The target is a DUF5615 domain-containing protein from a Chloroflexota bacterium, and the sequence shown may be just one domain of it. The site combines helical, strand and loop residues, with nonpolar side chains lying among charged ones. The binder is an antibody Fv, numbered sequentially along each chain. All structures here are modeled, and every effect on binding is a prediction drawn from them.

Target sequence: MSQPKIRFYLDENMDPKISEQLRRRGLDALSARDVGLLNVADGVQLRFAAAHGRVLCSKDSDFADPANWVVKHDGIAYFPDRSVSIGYAINALLELYRKETAENLKNSLRYL

Starting binder: VH: QVQLQQPGAELVKPGASVKLSCKASGYTLEIYYMHWVKQRPGRGLEWIGRIIPLVGITAYNEKFKSKATLTVDKPSSTAYMALSSLTSADSAVYYCARQAVDLSKGLDYWGQGTTLTVSS VL: QAVVTQESALTTSPGETVTLTCRSSTGDGDALRYTNWVQEKPDHLFTGLIGGATNRNPGVPARFSGSLIGDKAALTITGGQTEDEAIYFCALNIGPHWVFGGGTKLTVL

Backbone model:
Amino acid sequence: MSQPKIRFYLDENMDPKISEQLRRRGLDALSARDVGLLNVADGVQLRFAAAHGRVLCSKDSDFADPANWVVKHDGIAYFPDRSVSIGYAINALLELYRKETAENLKNSLRYL
Amino acid sequence: QVQLQQPGAELVKPGASVKLSCKASGYTLEIYYMHWVKQRPGRGLEWIGRIIPLVGITAYNEKFKSKATLTVDKPSSTAYMALSSLTSADSAVYYCARQAVDLSKGLDYWGQGTTLTVSS
Amino acid sequence: QAVVTQESALTTSPGETVTLTCRSSTGDGDALRYTNWVQEKPDHLFTGLIGGATNRNPGVPARFSGSLIGDKAALTITGGQTEDEAIYFCALNIGPHWVFGGGTKLTVL
Repeated sequence: MSQPKIRFYLDENMDPKISEQLRRRGLDALSARDVGLLNVADGVQLRFAAAHGRVLCSKDSDFADPANWVVKHDGIAYFPDRSVSIGYAINALLELYRKETAENLKNSLRYL
Repeated sequence: QVQLQQPGAELVKPGASVKLSCKASGYTLEIYYMHWVKQRPGRGLEWIGRIIPLVGITAYNEKFKSKATLTVDKPSSTAYMALSSLTSADSAVYYCARQAVDLSKGLDYWGQGTTLTVSS
Repeated sequence: QAVVTQESALTTSPGETVTLTCRSSTGDGDALRYTNWVQEKPDHLFTGLIGGATNRNPGVPARFSGSLIGDKAALTITGGQTEDEAIYFCALNIGPHWVFGGGTKLTVL
């Protein structure tokens, strides 16, 4: 019996090319641009990701503070270095996809 | 089976308000956006707006921003559009239509439409 | 404000291929990325055909295909049938908003 695969949701502060490249590699990834959620509050982004069973990928340090977790969620992948390259981010998310299960990421934070 | 059920007709007087309903069945409401569209004879289709049911966030065509208000009642799986200060220009057929949250997917299912008649 | 332009009417015959087009007044290629094609049959019967410019909705016959050609979105009906006589609307995503074209009346003789 296969485990559910990780599905990603990239916050507005992540380059949308990252989600495009992940999709080209067969991963299920959407960005805030892909879903029409630009310029919305952080709480909206987390609620959206959680409702759609997606790991929220973000450079925003507010998501690294559990006091800001307005809902139970399917995981947060946080990039503490705001200057990470697109290539670094893609490889970090591919590594997360390979090494983690969707279940292990529930209500969890990963620094990438 | 996915269905979007709308009342067939509404008759209202000028100056009144009306709340049009769209009851969704056969799918989980929060996985999709709900759009509202106006059709008048000879004028094609006009997009009114859409709502994200989970969070209640809306986007409106500027033409309708002071006319229409979109809401959702999640327990009843029903989307609503309230129209205010009705005039004869508001007489039209109004549709709800769903779209997956991934905007690369289509507006796949449409309601049958509610014919709104604004008449003295 | 953006205007979405479609042919007002086209005529085809059973078995023939016909292409309908949809263009934004802004000419922004990004606006075409989320093009929707919708069919209206008599008595206000609407069916979504294509989303994301190219993605056929489930249950839509394979003779319907969507594409991007230059600054236009296109709906091609390969081997059209008499039941394809309908009005076809496109809708473009322009910013957070959507704009419908005026619709193309397809006659199948």

At the outset, VH Y33 hydrogen-bonds to the backbone of target V35. In CDR-H2, VH I52, L54, V55 and I57 rest on target L37, A51, R47 and V44, respectively. In CDR-H3, VH V101 meets target F48 and H52, VH D102 meets target L30, and VH L103 lies against target V35 while making a backbone hydrogen bond with target D34. VL R33 forms a salt bridge with that same aspartate but sits near the like charge of target R23. Each design is made from the best one so far, called the template.

## Design 1: VH V55F and VL P96N

Where VH V55F and VL P96N are made, the binder's predicted affinity climbs. The valine touches only target R47, whereas phenylalanine also reaches target F48, plausibly because its broad ring can span the arginine stem and the aromatic neighbor. In CDR-L3, VL N96 hydrogen-bonds to the backbone of target L38, where proline has no stable contact.

VL R33 also leaves target R23 and joins VL Y34 in contacting target R33, while VH L54 loses target A51. Neither swap can take sole credit, and both enter the template.

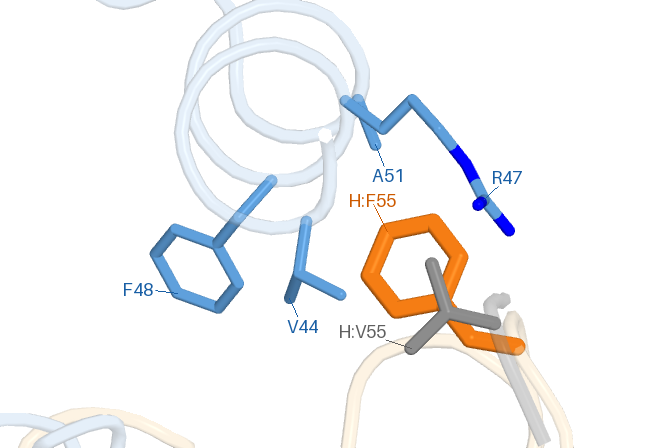
VH V55F near target V44, R47, F48 and A51, with the old side chain gray, the new one orange and target residues blue. Here and below, any dashes link polar atoms that lie close in one sampled model; only those that persist from model to model count as bonds in the text.

## Design 2: VH I31K

The VH I31K variant's computed affinity appears higher than the template's. Neither isoleucine nor lysine at this CDR-H1 position touches the target consistently, so the contacts do not explain the gain. Lysine generally tolerates exposure to water better, but that is only a possible reason. The swap is kept.

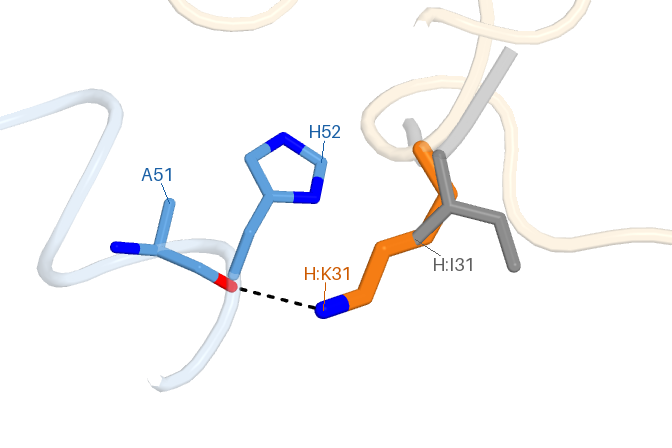
VH I31K with target A51 and H52.

## Design 3: VH D102I

Predicted affinity after VH D102I stands below that of the template. Both side chains lie against target L30, so the contacts leave the loss unexplained. Although isoleucine looks the natural partner for leucine, its branched shape or lack of charge may suit CDR-H3 less well. The aspartate stays.

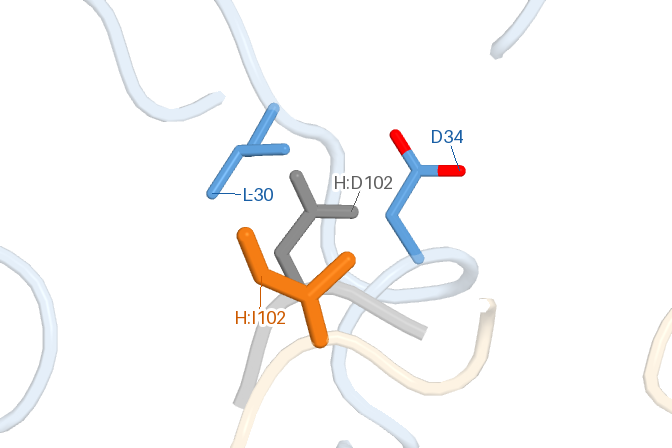
VH D102I with target L30 and D34.

## Design 4: VL Y34D and N96L

VL Y34D and N96L leave the modeled hold on the target tighter than the template's. The CDR-L1 tyrosine gives up hydrogen bonds and packing with target R33 and D34, and VL position 96 gives up target L38. Neither replacement makes a lasting contact.

The binder shifts, and VH L103 gains target R23 and L30, while VH Y33, I52 and I57 lose their packing on target V35, L37 and V44, respectively. The benefit may come from this new seating, which sets a leucine against nonpolar surface. Both swaps are carried forward.

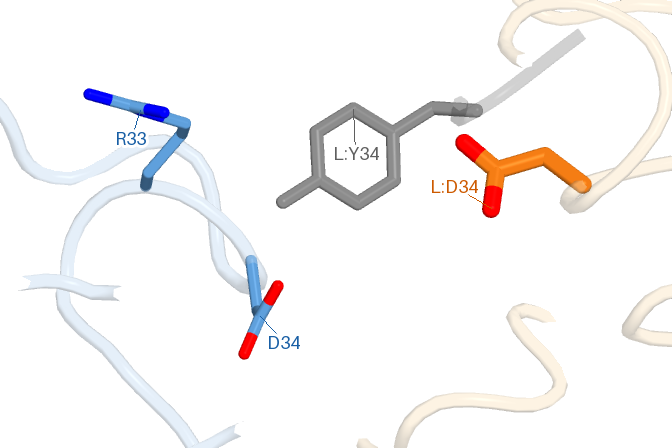
VL Y34D with target R33 and D34.

## Design 5: VH L29F and VL D34Y

With VH L29F and VL D34Y, expected affinity slips. VH position 29, in CDR-H1, stays clear of the target with either residue. The restored tyrosine hydrogen-bonds to target D34 and VH Y33 regains target V35, but VL R33 now approaches target R33. Repulsion between those arginines may contribute. The template is unchanged.

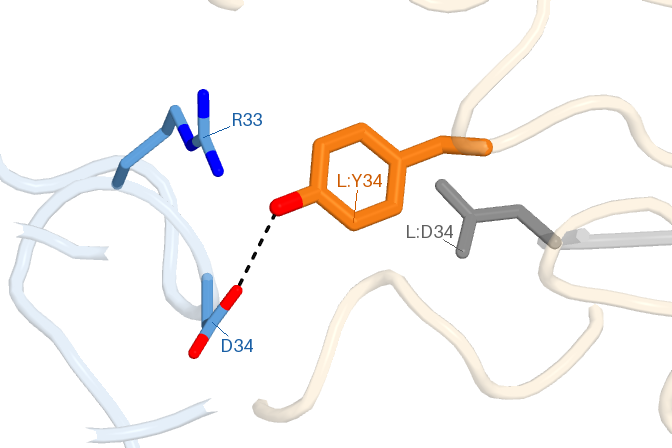
VL D34Y with target R33 and D34.

## Design 6: VL D34Y and N93Q

The variant with VL D34Y and N93Q seems to have far lower predicted affinity than the template. This time the tyrosine packs against target R23 and hydrogen-bonds to it. In CDR-L3, glutamine grazes target D34, where the shorter asparagine has no regular partner.

VH Y33 gains target F48 and VL D30 forms a salt bridge with target R24, but VH D102 comes near the like charge of target D28. That repulsion could be part of the cost. Neither swap is kept.

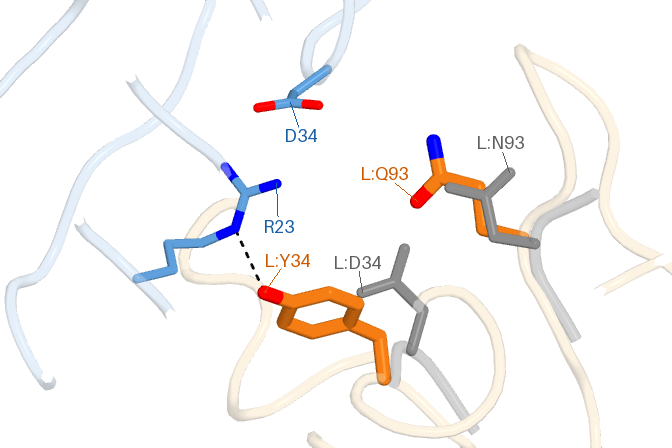
VL D34Y and N93Q with target R23 and D34, the old binder laid onto the new pose.

## Design 7: VH I52L and VL N93Q

Computed affinity after VH I52L and VL N93Q falls far below the template's. The isoleucine only brushes target V35, G36 and L37, and the variant has no reliable pose from which to read new contacts. Both designs containing VL N93Q fare very poorly, which casts suspicion on it without clearing VH I52L. The template stands.

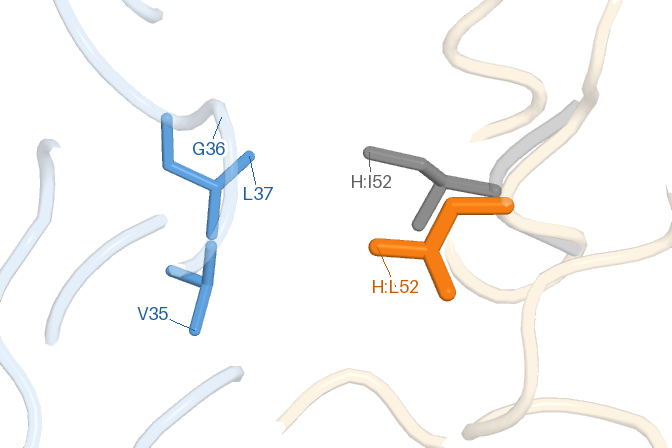
VH I52L with target V35, G36 and L37, the variant laid onto the earlier design's pose.

## Design 8: VH L54E and VL D34Y

VH L54E and VL D34Y loosen the predicted hold relative to the template. The leucine skims target R47, F48 and A51, whereas glutamate hydrogen-bonds to target H52. The tyrosine again bonds to target D34.

As the binder shifts, VH I52, I57 and D102 pick up target L37, V44 and L30, respectively, but VH F55 loses target V44 and VH L103 loses target R23 and L30. The new hydrogen bonds apparently fail to repay the lost packing, and both swaps are dropped.

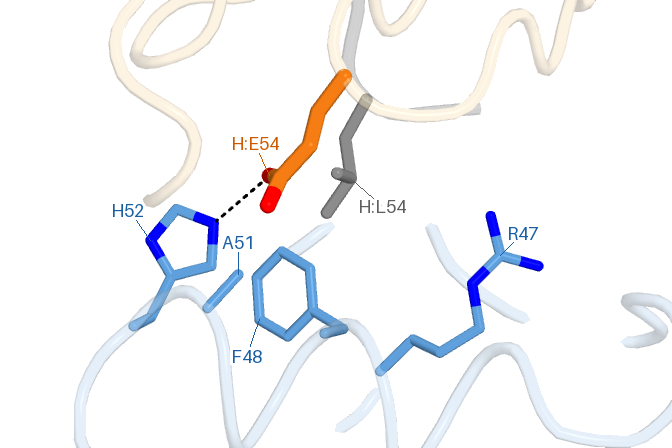
VH L54E with target R47, F48, A51 and H52.

## Design 9: VH I57V and VL D34Y

Where VH I57V and VL D34Y are made, modeled affinity drops steeply. The isoleucine lightly touches target L37 and V40, while valine, one carbon smaller, holds neither. The tyrosine bonds to target D34, and in the shifted pose VH R50 bonds to the backbone of target G36. VH F55 and L103 lose the same packing as in design 8, so the shorter side chain may compound a poorer fit. The template remains.

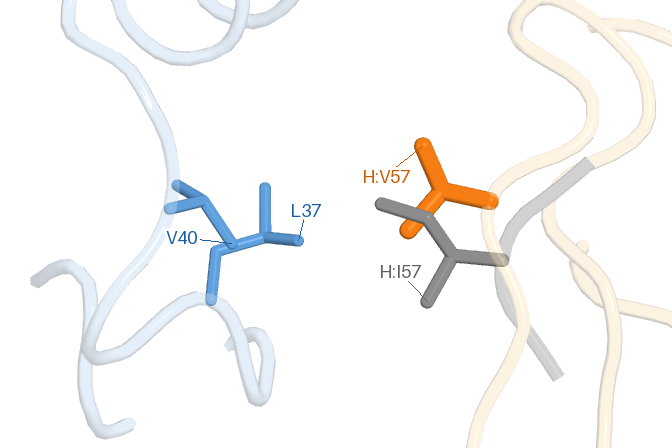
VH I57V with target L37 and V40.

## Design 10: VL D34Y and I94P

The variant with VL D34Y and I94P appears lower in predicted affinity than the template. Neither residue at VL position 94, in CDR-L3, engages the target steadily. With the tyrosine bonded to target D34, VH L103 trades target R23 and L30 for its starting contacts with target D34 and V35, seemingly a poor exchange. Neither swap is retained.

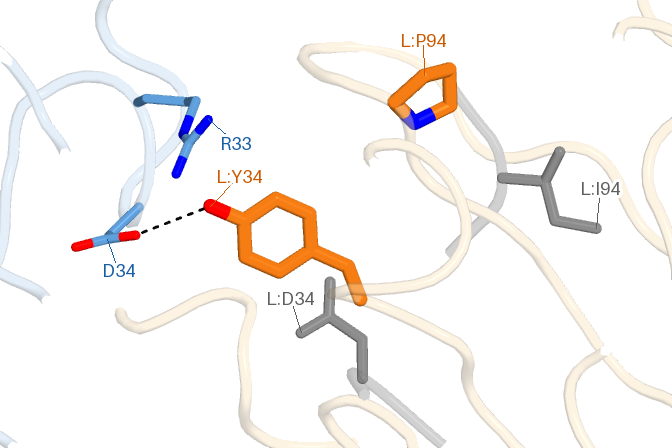
VL D34Y and I94P with target R33 and D34.

## Design 11: VH V101H and L103V

Expected affinity after VH V101H and L103V lies far below that of the template. Originally the valine rests on target F48 and H52, and the leucine on target R23, L30 and D34. The variant yields no trustworthy pose. Histidine may be too large or polar for the first patch and valine too short for the second, but their effects cannot be separated. Both are discarded.

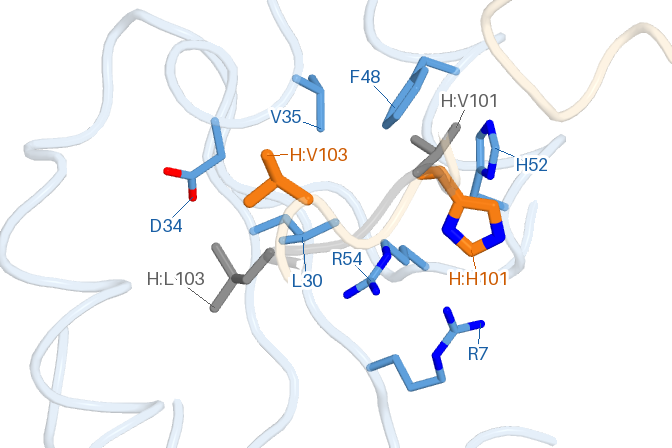
VH V101H and L103V with target R7, L30, D34, V35, F48, H52 and R54, the variant laid onto the earlier design's pose.

## Design 12: VL D34Y

VL D34Y alone leaves the computed hold looser than the template's. Tyrosine adds a hydrogen bond to target D34 that aspartate lacks, and VH Y33, I57 and D102 gain packing, yet VH L103 comes away from target R23 and L30.

This isolates a cost of the tyrosine, which may account for some of the losses in the earlier pairs. It perhaps draws the binder into less favorable arrangements, although designs 5 and 6 lose ground without this change at VH L103. The aspartate stays.

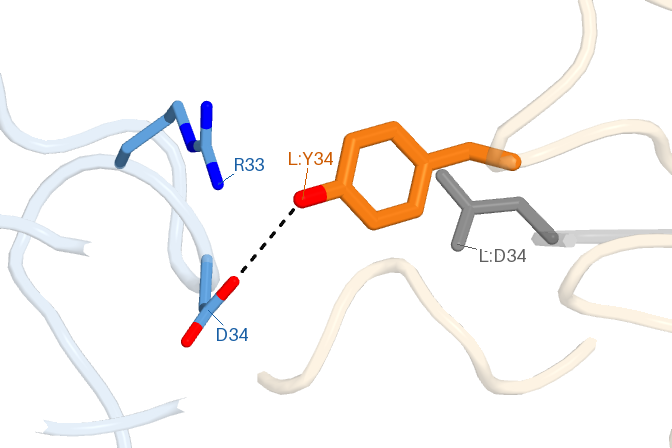
VL D34Y with target R33 and D34.

## Design 13: VH F55L and L103V

With VH F55L and L103V, predicted affinity declines. Leucine at VH position 55 keeps target L37, V44 and R47 but misses F48. Valine at VH position 103 keeps target R23 but loses L30 and D34. Both smaller side chains cover less surface, which probably outweighs new contacts from VH K31 and L54 to target A51 and from VH Y33 to target F48. The template is kept.

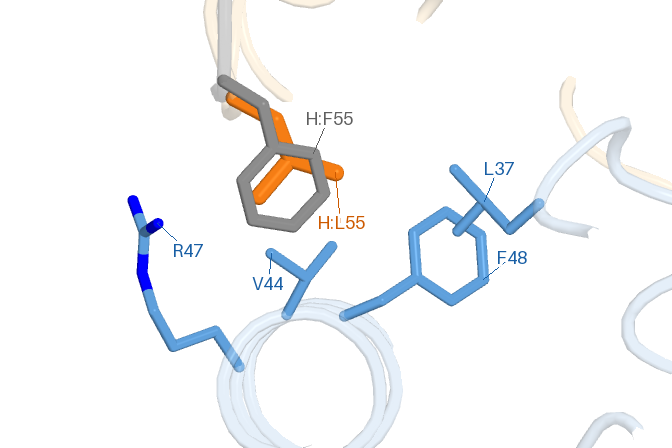
VH F55L with target L37, V44, R47 and F48.

## Design 14: VH E30H and K31N

The variant with VH E30H and K31N appears far lower in modeled affinity than the template. The glutamate only grazes target H52, and the lysine target A51 and H52. No dependable pose emerges for the variant. Such faint contacts do not explain so large a loss, though these charged residues may help shape or solvate CDR-H1. Neither swap is adopted.

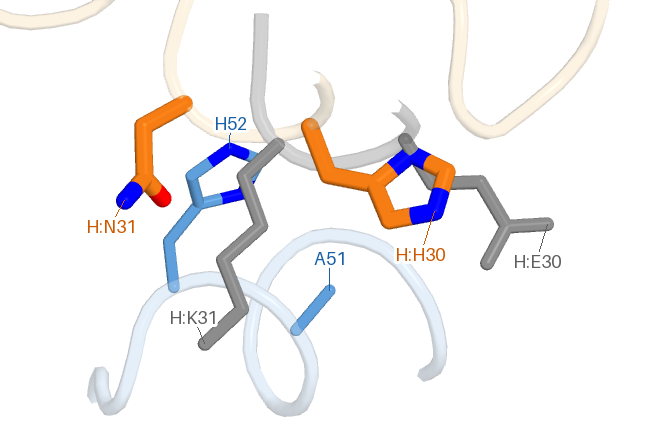
VH K31N and E30H with target A51 and H52.

## What the target asks of a binder

The best binder is design 4, which carries VH I31K and V55F with VL Y34D and P96L. Its predicted affinity is far above that of the starting binder, and its interface is modeled with moderate confidence.

Final binder: VH: QVQLQQPGAELVKPGASVKLSCKASGYTLEKYYMHWVKQRPGRGLEWIGRIIPLFGITAYNEKFKSKATLTVDKPSSTAYMALSSLTSADSAVYYCARQAVDLSKGLDYWGQGTTLTVSS VL: QAVVTQESALTTSPGETVTLTCRSSTGDGDALRDTNWVQEKPDHLFTGLIGGATNRNPGVPARFSGSLIGDKAALTITGGQTEDEAIYFCALNIGLHWVFGGGTKLTVL

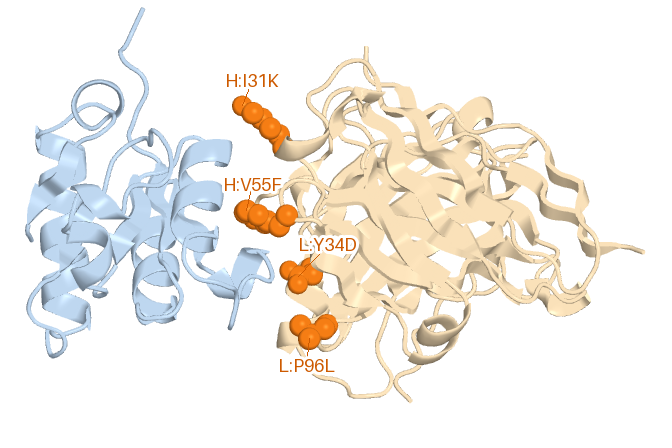
The whole final complex, with the target pale blue, the binder pale orange and side chains that differ from the start as orange spheres.

The predictions favor an interface carried by VH and dominated by packing. They point to an aromatic ring at VH position 55 across target L37, V44, R47 and F48, a compact nonpolar residue at VH 101 against target F48 and H52, and a leucine at VH 103 long enough to span target R23, L30 and D34. VH Y33, never varied, supplies a hydrogen bond to the backbone of target V35.

Around this core, single swaps favor lysine over isoleucine at VH 31, aspartate over isoleucine at VH 102, and aspartate over tyrosine at VL 34. Paired swaps, less decisively, argue against shrinking VH F55, I57 or L103, enlarging VH V101 or VL N93, and replacing VH E30 and K31 together. Above all, the models discourage gaining a peripheral hydrogen bond at the expense of the central packing.